Student: The target is an MBG domain-containing protein from Komagataeibacter, possibly just one domain of it: MTITAQNYILYRTTALTYQPASYTGIDGKTVTPAAVTTQAVGYVVGTQMLFSLTGITVPAGFAYALDADGKYPVGSIYTPPAAS

The binder is a nanobody that starts as: EVQLVESGGGVVQPGGSLRLSCAASGFTFSESNMYWYRQAAGIERELIASITSNGTTNYVDSVKGRFTISRDNSENTMYLQMNSLRAEDTGLYYCAAFLLGRDETARFYWGQGTLVTVSS

Backbone model:
């Protein structure tokens, strides 16, 4: 049985957002600015060679996918195939 | 700061054994997947062994049955036990971790490597 490393991508399943701080406006009311998305769903945060995904620890809000042809560099958007 | 420090390399005769250690700091070792790579002169680094945070191991075929990767989470240390060493095992051995950095991208963090020389 031959095991070789293949290219895998780690991508976001939840967006990375930045929440600007709230402040008190002139009228005395609290203002909470809208969150800013810095990495959208599907954003590829890294690539690595792996033998297998079996037992691999995946950070919350991320997933791995096989990318044997290297189509998805860091910073690109990966859309998983629709479930069949 | 992420730091990985390999030790245990040296000169050994064919058929001999060596045990490599990788001391880790600056990240949550017990939650990390860890890797051993090796690099022979003039060749790109090769992934030879991996161990997940829960202890699942994988090996490239050329080292299966001869090398054993392990980890001790209480000591933040990964090991590679190398038995039945051959001349083709000669090279620089690196431990590695694949981690999210402060810039919210994931990349390998590498040790400086420990040299293993197998010669008569």
């Amino acid at each position: 049985m031959t095991i070789t490393a293949q290219n895998y991508i780690l991508y976001r399943t939840t967006a990375l957002t930045y929440q600007p701080a709230s402040y008190t406006g002139i009228d005395g009311k609290t203002v909470t600015p809208a969150a800013v998305t810095t990495q959208a769903v599907g954003y590829v945060v890294g690539t690595q060679m792996l033998f297998s995904l079996t037992g691999i620890t995946v950070p919350a809000g991320f997933a791995y996918a096989l990318d044997a042809d290297g189509k998805y560099p860091v910073g690109s958007i990966y859309t998983p195939p629709a479930a069949s | 700061e992420v730091q990985l420090v390999e030790s245990g390399g040296g000169v050994v005769q064919p058929g001999g054994s060596l045990r490599l250690s990788c001391a880790a700091s600056g990240f949550t070792f017990s939650e990390s997947n860890m890797y051993w790579y090796r690099q022979a002169a003039g060749i790109e680094r090769e992934l030879i062994a991996s161990i997940t945070s829960n202890g699942t191991t994988n090996y490239v075929d050329s080292v299966k049955g001869r090398f054993t990767i392990s980890r001790d989470n209480s000591e933040n240390t990964m090991y590679l036990q190398m038995n039945s060493l051959r001349a083709e095992d000669t090279g620089l051995y690196y431990c590695a971790a694949f981690l999210l950095g402060r810039d919210e991208t994931a990349r390998f963090y590498w040790g400086q490597g420990t040299l293993v020389t197998v010669s008569s």

Where do they meet?

Tutor: All structures and binding outcomes here are computed predictions, not laboratory measurements. Numbering runs sequentially along each chain, without an antibody scheme.

Of the nanobody's three binding loops, CDR1 meets target Gln48, Leu50, Ile56 and Thr57. CDR2 lies along target Phe51 and the loop from Gly55 to Thr57. CDR3 covers the target strand from Val45 to Gln48 and reaches Leu16, Gln39 and Phe62. The binder's framework also touches target Phe51, Thr2 and Ile3.

We compare each mutant with the working design, the best so far, beginning with the starting sequence. Substitutions are always in the binder.

Student: What does Phe98 to Ser do in CDR3?

Tutor: Predicted affinity falls sharply. The Phe98 ring lies against target Gly46, Thr47 and Gln48, and with serine the nanobody has no reliable placement. A small polar side chain probably cannot replace the ring's broad cover of that strand.

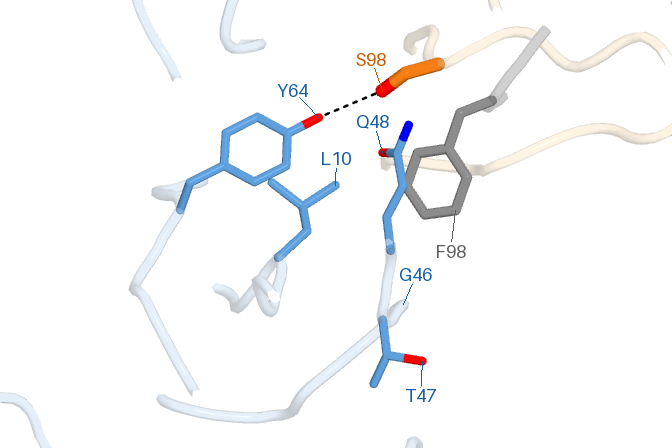
Phe98 to Ser near target Gly46, Thr47 and Gln48, with the old side chain gray, the new one orange and target residues blue. Each close-up shows one of several predicted models, with close polar atoms joined by dashes; some don't hold up in repeat predictions, and the text doesn't count them.

Student: What about Tyr35 to Ile, Ser53 to Arg, Leu100 to Ile and Glu104 to Asp together?

Tutor: They are expected to hurt badly. Originally, Tyr35 in CDR1 hydrogen-bonds to target Gln48 and touches Leu50, while Ser53 in CDR2 bonds to target Thr57. In CDR3, Leu100 meets target Val45 and Phe62, and Glu104 meets target Leu16 and Gln39. The mutant's position is uncertain, and no single substitution can be blamed.

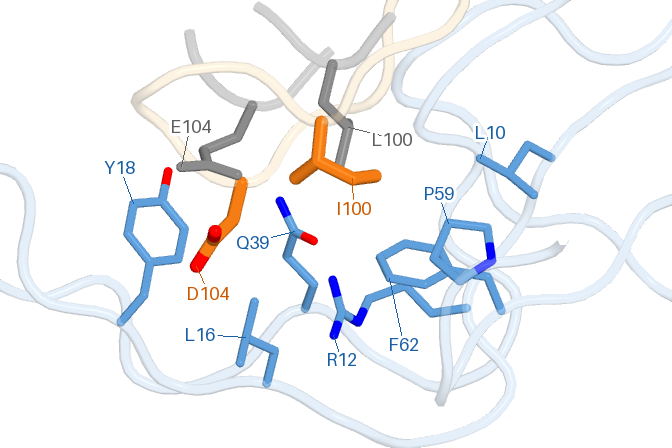
Glu104 to Asp and Leu100 to Ile, with target Leu16, Gln39 and Phe62.

Student: And Ser50 to Arg in CDR2?

Tutor: Predicted binding is much weaker. Ser50 only grazes target Phe51, yet arginine leaves no dependable model of the complex. There may be too little room for a long, charged side chain beside that ring.

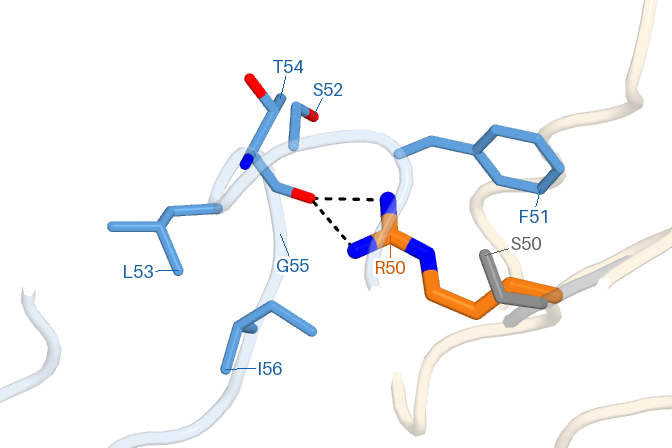
Ser50 to Arg beside the target stretch from Phe51 to Ile56.

Student: How does Glu104 to Leu fare?

Tutor: It is predicted to diminish binding. Leucine still rests against target Leu16, and its backbone keeps the hydrogen bond to target Gln39. The contacts do not explain the loss, though removing the negative charge may matter.

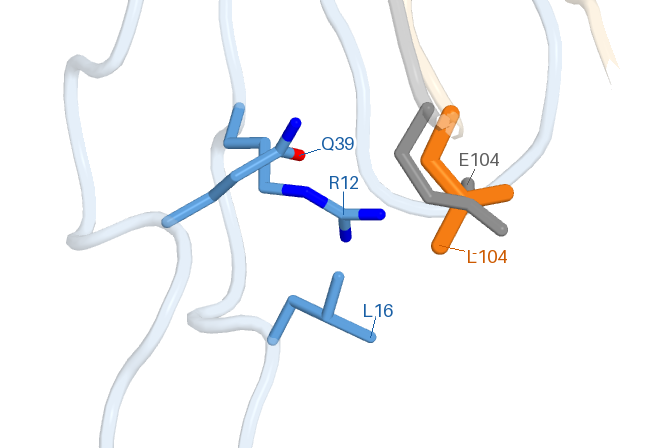
Glu104 to Leu, with target Arg12, Leu16 and Gln39.

Student: What happens with Ser50 to Val?

Tutor: Predicted affinity is about the same. Valine makes fuller contact with target Phe51, and binder Asn33 gains a hydrogen bond to target Thr57. A compact hydrophobic group seems to fit without a clear benefit, so the working design keeps serine.

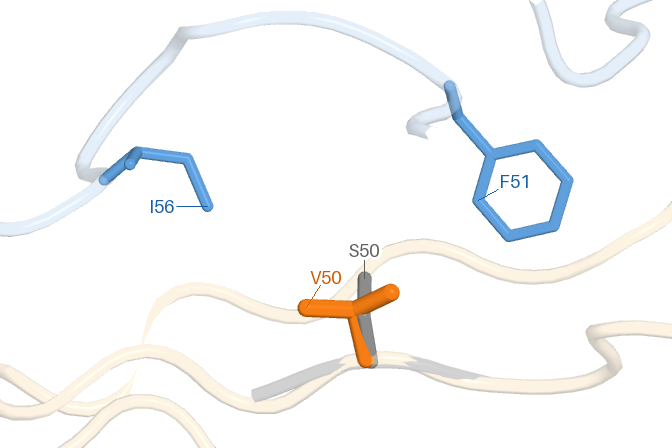
Ser50 to Val next to target Phe51 and Ile56.

Student: Suppose we combine Asn33 to Glu, Thr56 to Val, Tyr59 to Glu and Thr105 to Glu?

Tutor: Predicted binding is weaker. In CDR1, Glu33 keeps asparagine's hydrogen bond to the target Thr57 backbone but loses the packing against that residue. In CDR2, Val56 sits more fully against target Gly55, Glu59 loses a faint touch on target Ile3, and the unchanged Thr52 loses its bond to target Gly55. In CDR3, Glu105 gains a hydrogen bond to target Tyr43 and packing against Val74. The losses apparently outweigh the gains.

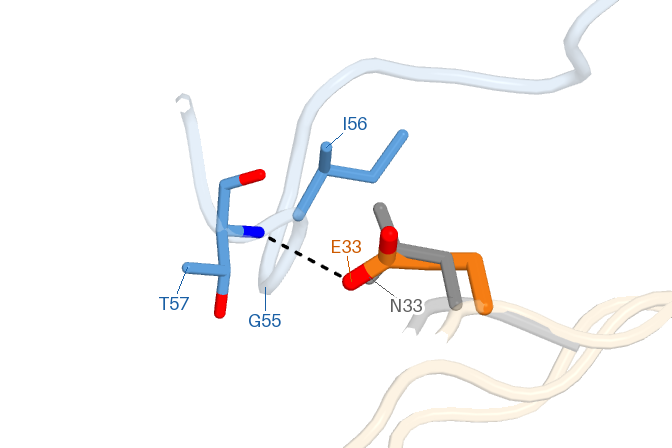
Asn33 to Glu, with target Gly55, Ile56 and Thr57.

Student: What of Tyr35 to Asp, Thr52 to Glu, Asn54 to Asp and Asp103 to Phe?

Tutor: Predicted affinity falls steeply, and no trustworthy complex emerges. Binder Asn54 and Asp103 only skim the target, whereas Tyr35 and Thr52 supply packing and hydrogen bonds, the latter to target Gln48 and Gly55 respectively. Burying acids at those two positions could be costly, but the four effects cannot be separated.

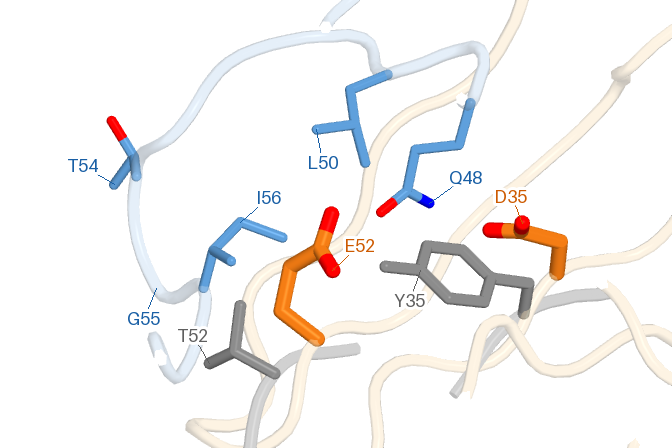
Thr52 to Glu and Tyr35 to Asp, with target Gln48, Leu50, Gly55 and Ile56.

Student: And Ala106 to Leu in CDR3?

Tutor: This is expected to hurt a great deal. Ala106 nestles against target Val45, and their backbones share a hydrogen bond. With leucine the binding arrangement is unresolved; perhaps its branched shape disturbs that close pairing.

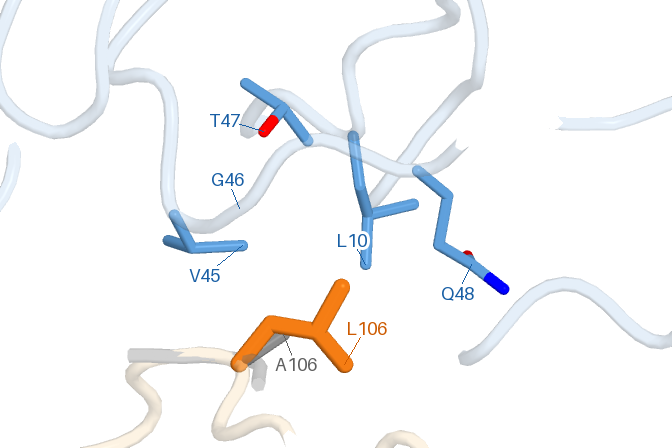
Ala106 to Leu near target Leu10, Val45 and Gly46.

Student: What does Asn33 to Tyr do?

Tutor: It is predicted to diminish binding severely. Asn33 lies against target Ile56 and Thr57 and bonds to the latter's backbone. The mutant cannot be placed with confidence, possibly because a large ring cannot reproduce the short amide's hydrogen bond.

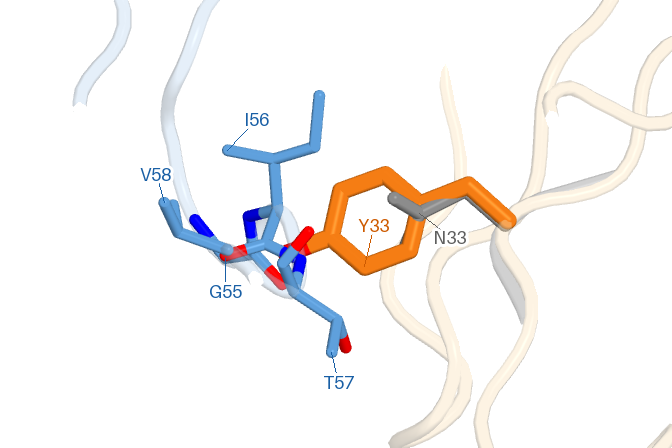
Asn33 to Tyr, laid onto the earlier design's pose, with target Gly55 through Val58.

Student: And Asn33 to Gly?

Tutor: Predicted binding is again far weaker, with no settled placement. Glycine has no side chain to offer target Ile56 or Thr57. Crowding cannot explain both results, which suggests that asparagine's own interactions matter.

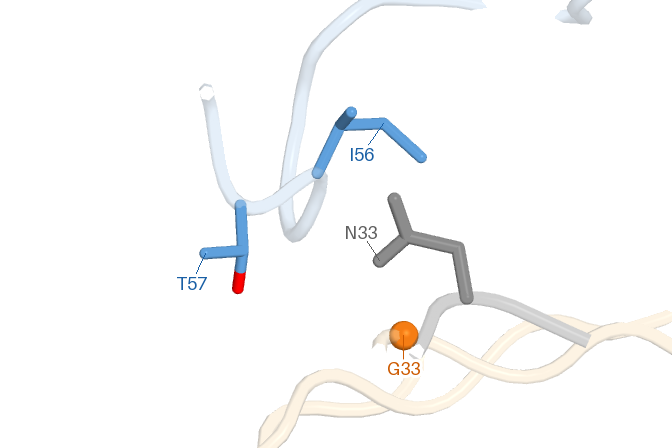
Asn33 to Gly beside target Ile56 and Thr57.

Student: How about Asp103 to Asn in CDR3?

Tutor: Predicted affinity hardly moves. Either residue just brushes target Gln39, so this charge seems unimportant. Binder Asp61 picks up packing against target Ile3, but the starting sequence remains the working design.

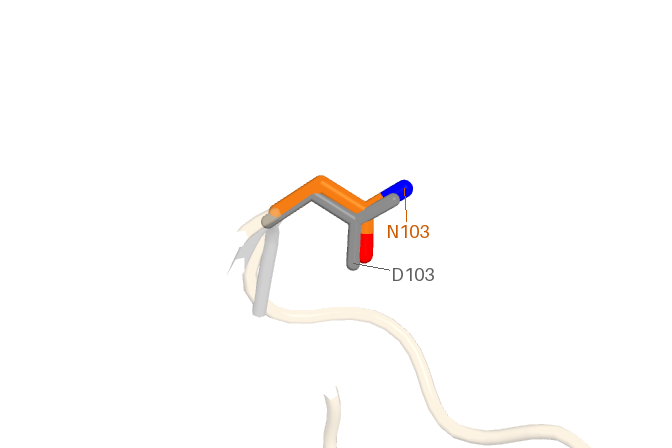
Asp103 to Asn, with no target residue close enough to be drawn.

Student: What about Asn58 to Glu in CDR2?

Tutor: It is predicted to boost binding. Glutamate keeps the contact with target Phe51 and adds hydrogen bonds to the backbone and side chain of target Ser52. Its extra carbon plausibly brings the carboxylate within reach of those donors. Meanwhile, binder Asn33 trades packing against target Ile56 for a further bond to Thr57. Glu58 enters the working design.

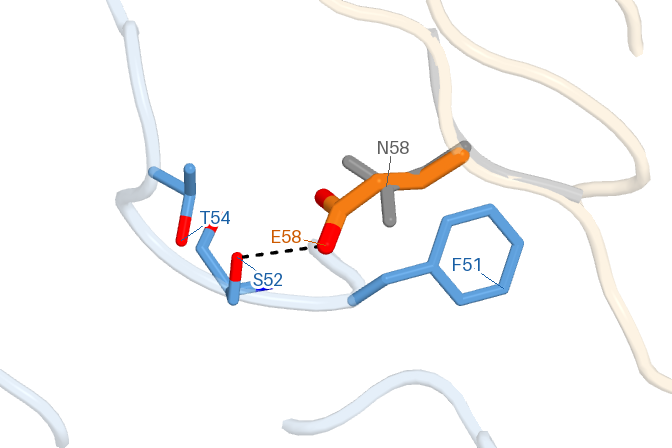
Asn58 to Glu, with target Phe51, Ser52 and Thr54.

Student: And Thr105 to Leu?

Tutor: Predicted affinity rises. Threonine scarcely reaches target Val45 and Val74, whereas leucine settles against both, so a longer hydrophobic side chain appears to suit this nonpolar patch. Binder Glu104 also gains a salt bridge to target Arg12, while binder Leu100 loses contact with target Val45. The working design now carries Glu58 and Leu105.

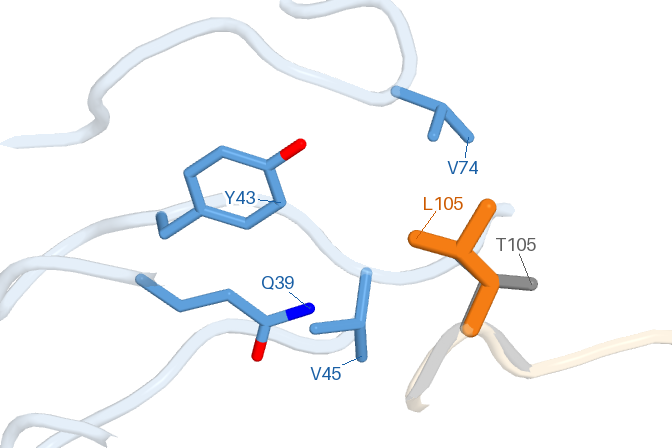
Thr105 to Leu among target Gln39, Tyr43, Val45 and Val74.

Student: How does Asn33 to Leu fare?

Tutor: It is expected to hurt greatly. Asn33 now bonds to both the backbone and side chain of target Thr57. Leucine is similar in size but its side chain cannot hydrogen-bond, and no convincing complex forms. That points to a need for polarity here.

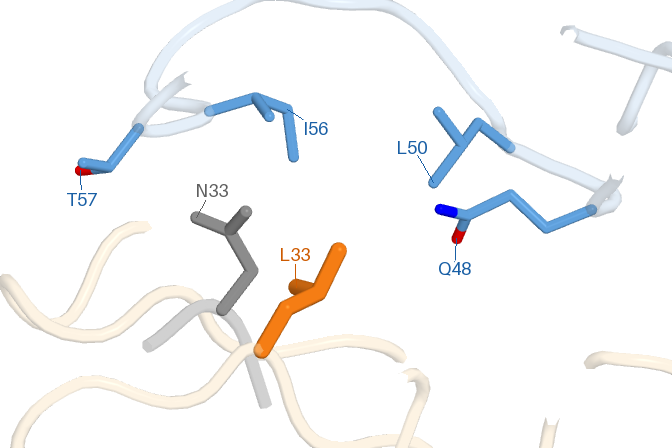
Asn33 to Leu, with target Gln48, Leu50, Ile56 and Thr57.

Student: What happens with Ala106 to Tyr?

Tutor: Predicted binding is essentially unchanged, so alanine stays. Tyrosine preserves the packing and backbone bond with target Val45 and extends to Leu10, Pro59 and Phe62. However, binder Leu100 loses target Phe62 and binder Glu104 loses its salt bridge, which may cancel the gain. Size alone seems not to explain leucine's result at 106, although the working design has changed in between.

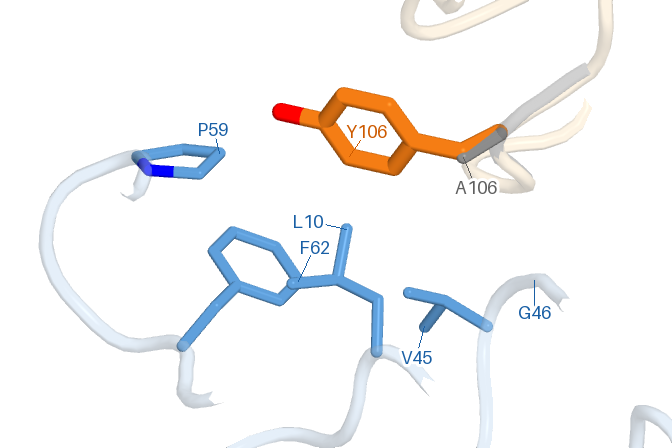
Ala106 to Tyr among target Leu10, Val45, Pro59 and Phe62.

Student: What about Thr52 to Asn, Glu58 to Asp, Leu105 to Thr and Ala106 to Phe?

Tutor: Together they are predicted to diminish binding. Phe106 reaches the same hydrophobic patch as tyrosine, but Asn52 loses target Ile56, Asp58 lacks the bonds to target Ser52, and Thr105 gives up target Val45. Binder Ser53, Thr56 and Leu100 also lose packing. These scattered losses may outweigh whatever the ring adds.

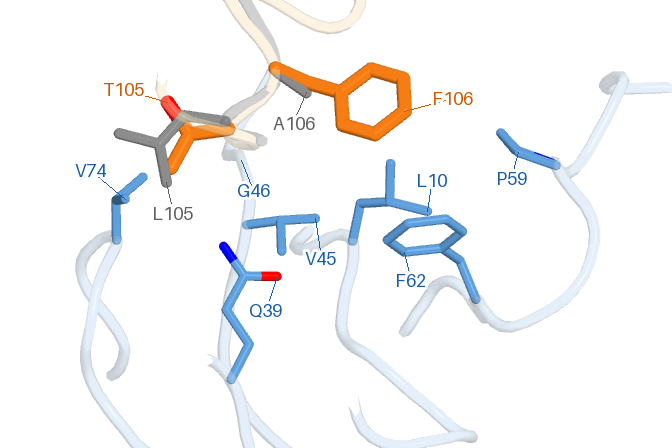
Ala106 to Phe and Leu105 to Thr, with target Leu10, Val45, Phe62 and Val74.

Student: And Thr56 to Val, Glu58 to Gln, Phe98 to Trp and Glu104 to Gly?

Tutor: Predicted affinity falls a long way. Trp98 extends its reach to target Leu10 and Tyr64, and Val56 adds target Gly55. But Gln58 loses the bonds to target Ser52, and Gly104 loses target Arg12 and Leu16, keeping only its backbone bond to Gln39. Binder Asn33 also lets go of target Thr57. The extra packing seems a poor exchange, though no one cause is isolated.

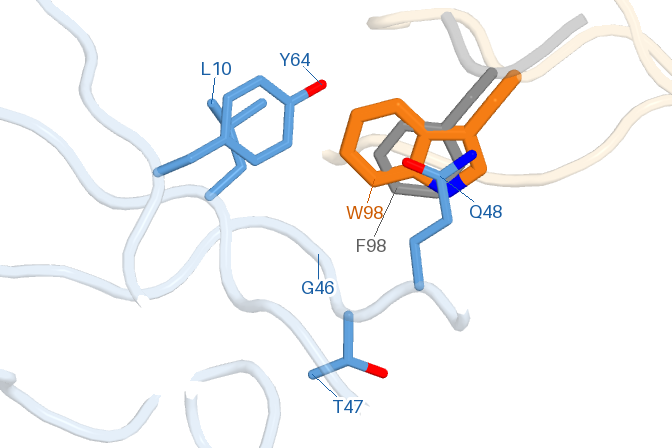
Phe98 to Trp, with target Leu10, Gly46, Thr47, Gln48 and Tyr64.

Student: What does Thr52 to Ala do alone?

Tutor: Predicted binding is weaker. Alanine still touches target Gly55 but loses the hydrogen bond to its backbone and the contact with target Ile56. Binder Asn33 regains Ile56, yet both it and binder Ser53 loosen their hold on target Thr57. Threonine's hydroxyl and methyl probably help seat this target loop.

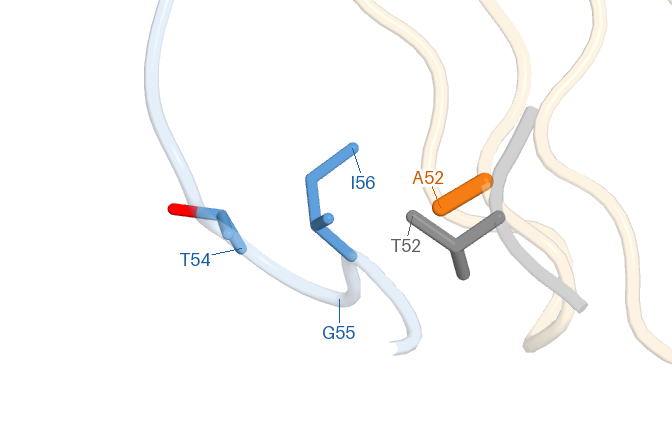
Thr52 to Ala beside target Thr54, Gly55 and Ile56.

Student: How about Glu58 to Asp, Tyr59 to Phe, Ala106 to Phe and Phe108 to Tyr?

Tutor: This combination is expected to help, and it becomes the working design. Phe106 keeps the pairing with target Val45 and adds Leu10, Pro59 and Phe62. Tyr108 in CDR3 still rests on target Gln48 and now hydrogen-bonds to it, presumably through its hydroxyl. Phe59 makes only glancing contact. Asp58 keeps target Phe51 but loses Ser52, while binder Leu100 and Glu104 lose target Phe62 and Arg12 respectively.

Asp58 and Phe106 also appear in a mutant with weaker predicted binding, so keeping Thr52 and Leu105, or adding Tyr108 and Phe59, may make the difference. The credit belongs to the set.

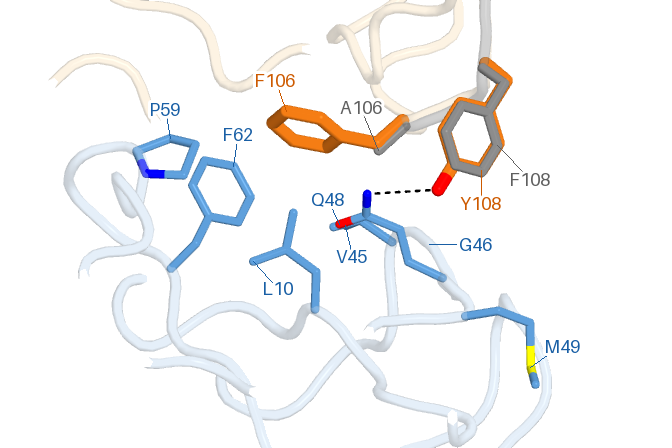
Ala106 to Phe and Phe108 to Tyr, with target Leu10, Val45, Gln48, Pro59 and Phe62.

Student: Which design is best overall?

Tutor: That one, with predicted binding far stronger than at the start. It carries Asn58 to Asp, Tyr59 to Phe, Thr105 to Leu, Ala106 to Phe and Phe108 to Tyr: EVQLVESGGGVVQPGGSLRLSCAASGFTFSESNMYWYRQAAGIERELIASITSNGTTDFVDSVKGRFTISRDNSENTMYLQMNSLRAEDTGLYYCAAFLLGRDELFRYYWGQGTLVTVSS

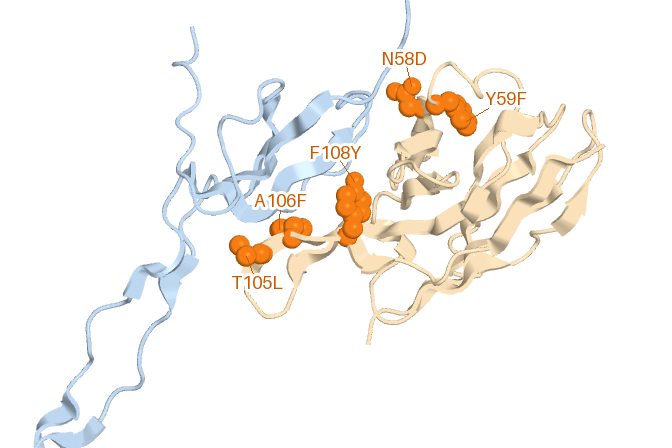
The whole final complex, with the target pale blue, the binder pale orange and side chains that differ from the start as orange spheres.

Student: So what does this target want from a binder?

Tutor: The predictions favor hydrophobic cover from CDR3: Phe98 over target Gly46 to Gln48, Leu105 against target Val45 and Val74, and backbone pairing between binder position 106 and target Val45. Phe106 and Tyr108 are favored as part of a combination, and glutamate is preferred to leucine at 104.

Along the target's loop, they favor short polar side chains, with Asn33 bonding to target Thr57 and Thr52 to target Gly55. At binder position 58, glutamate beats asparagine, while aspartate has support only in combination. Tyr35 against target Gln48 and framework Leu47 and Val60 against target Phe51 persist, though none is tested alone.

The predictions argue against serine at binder position 98, arginine at 50, leucine at 106, alanine at 52, and glycine, leucine or tyrosine at 33. Extra packing alone does not ensure a predicted gain, so weigh each new contact against what its neighbors lose.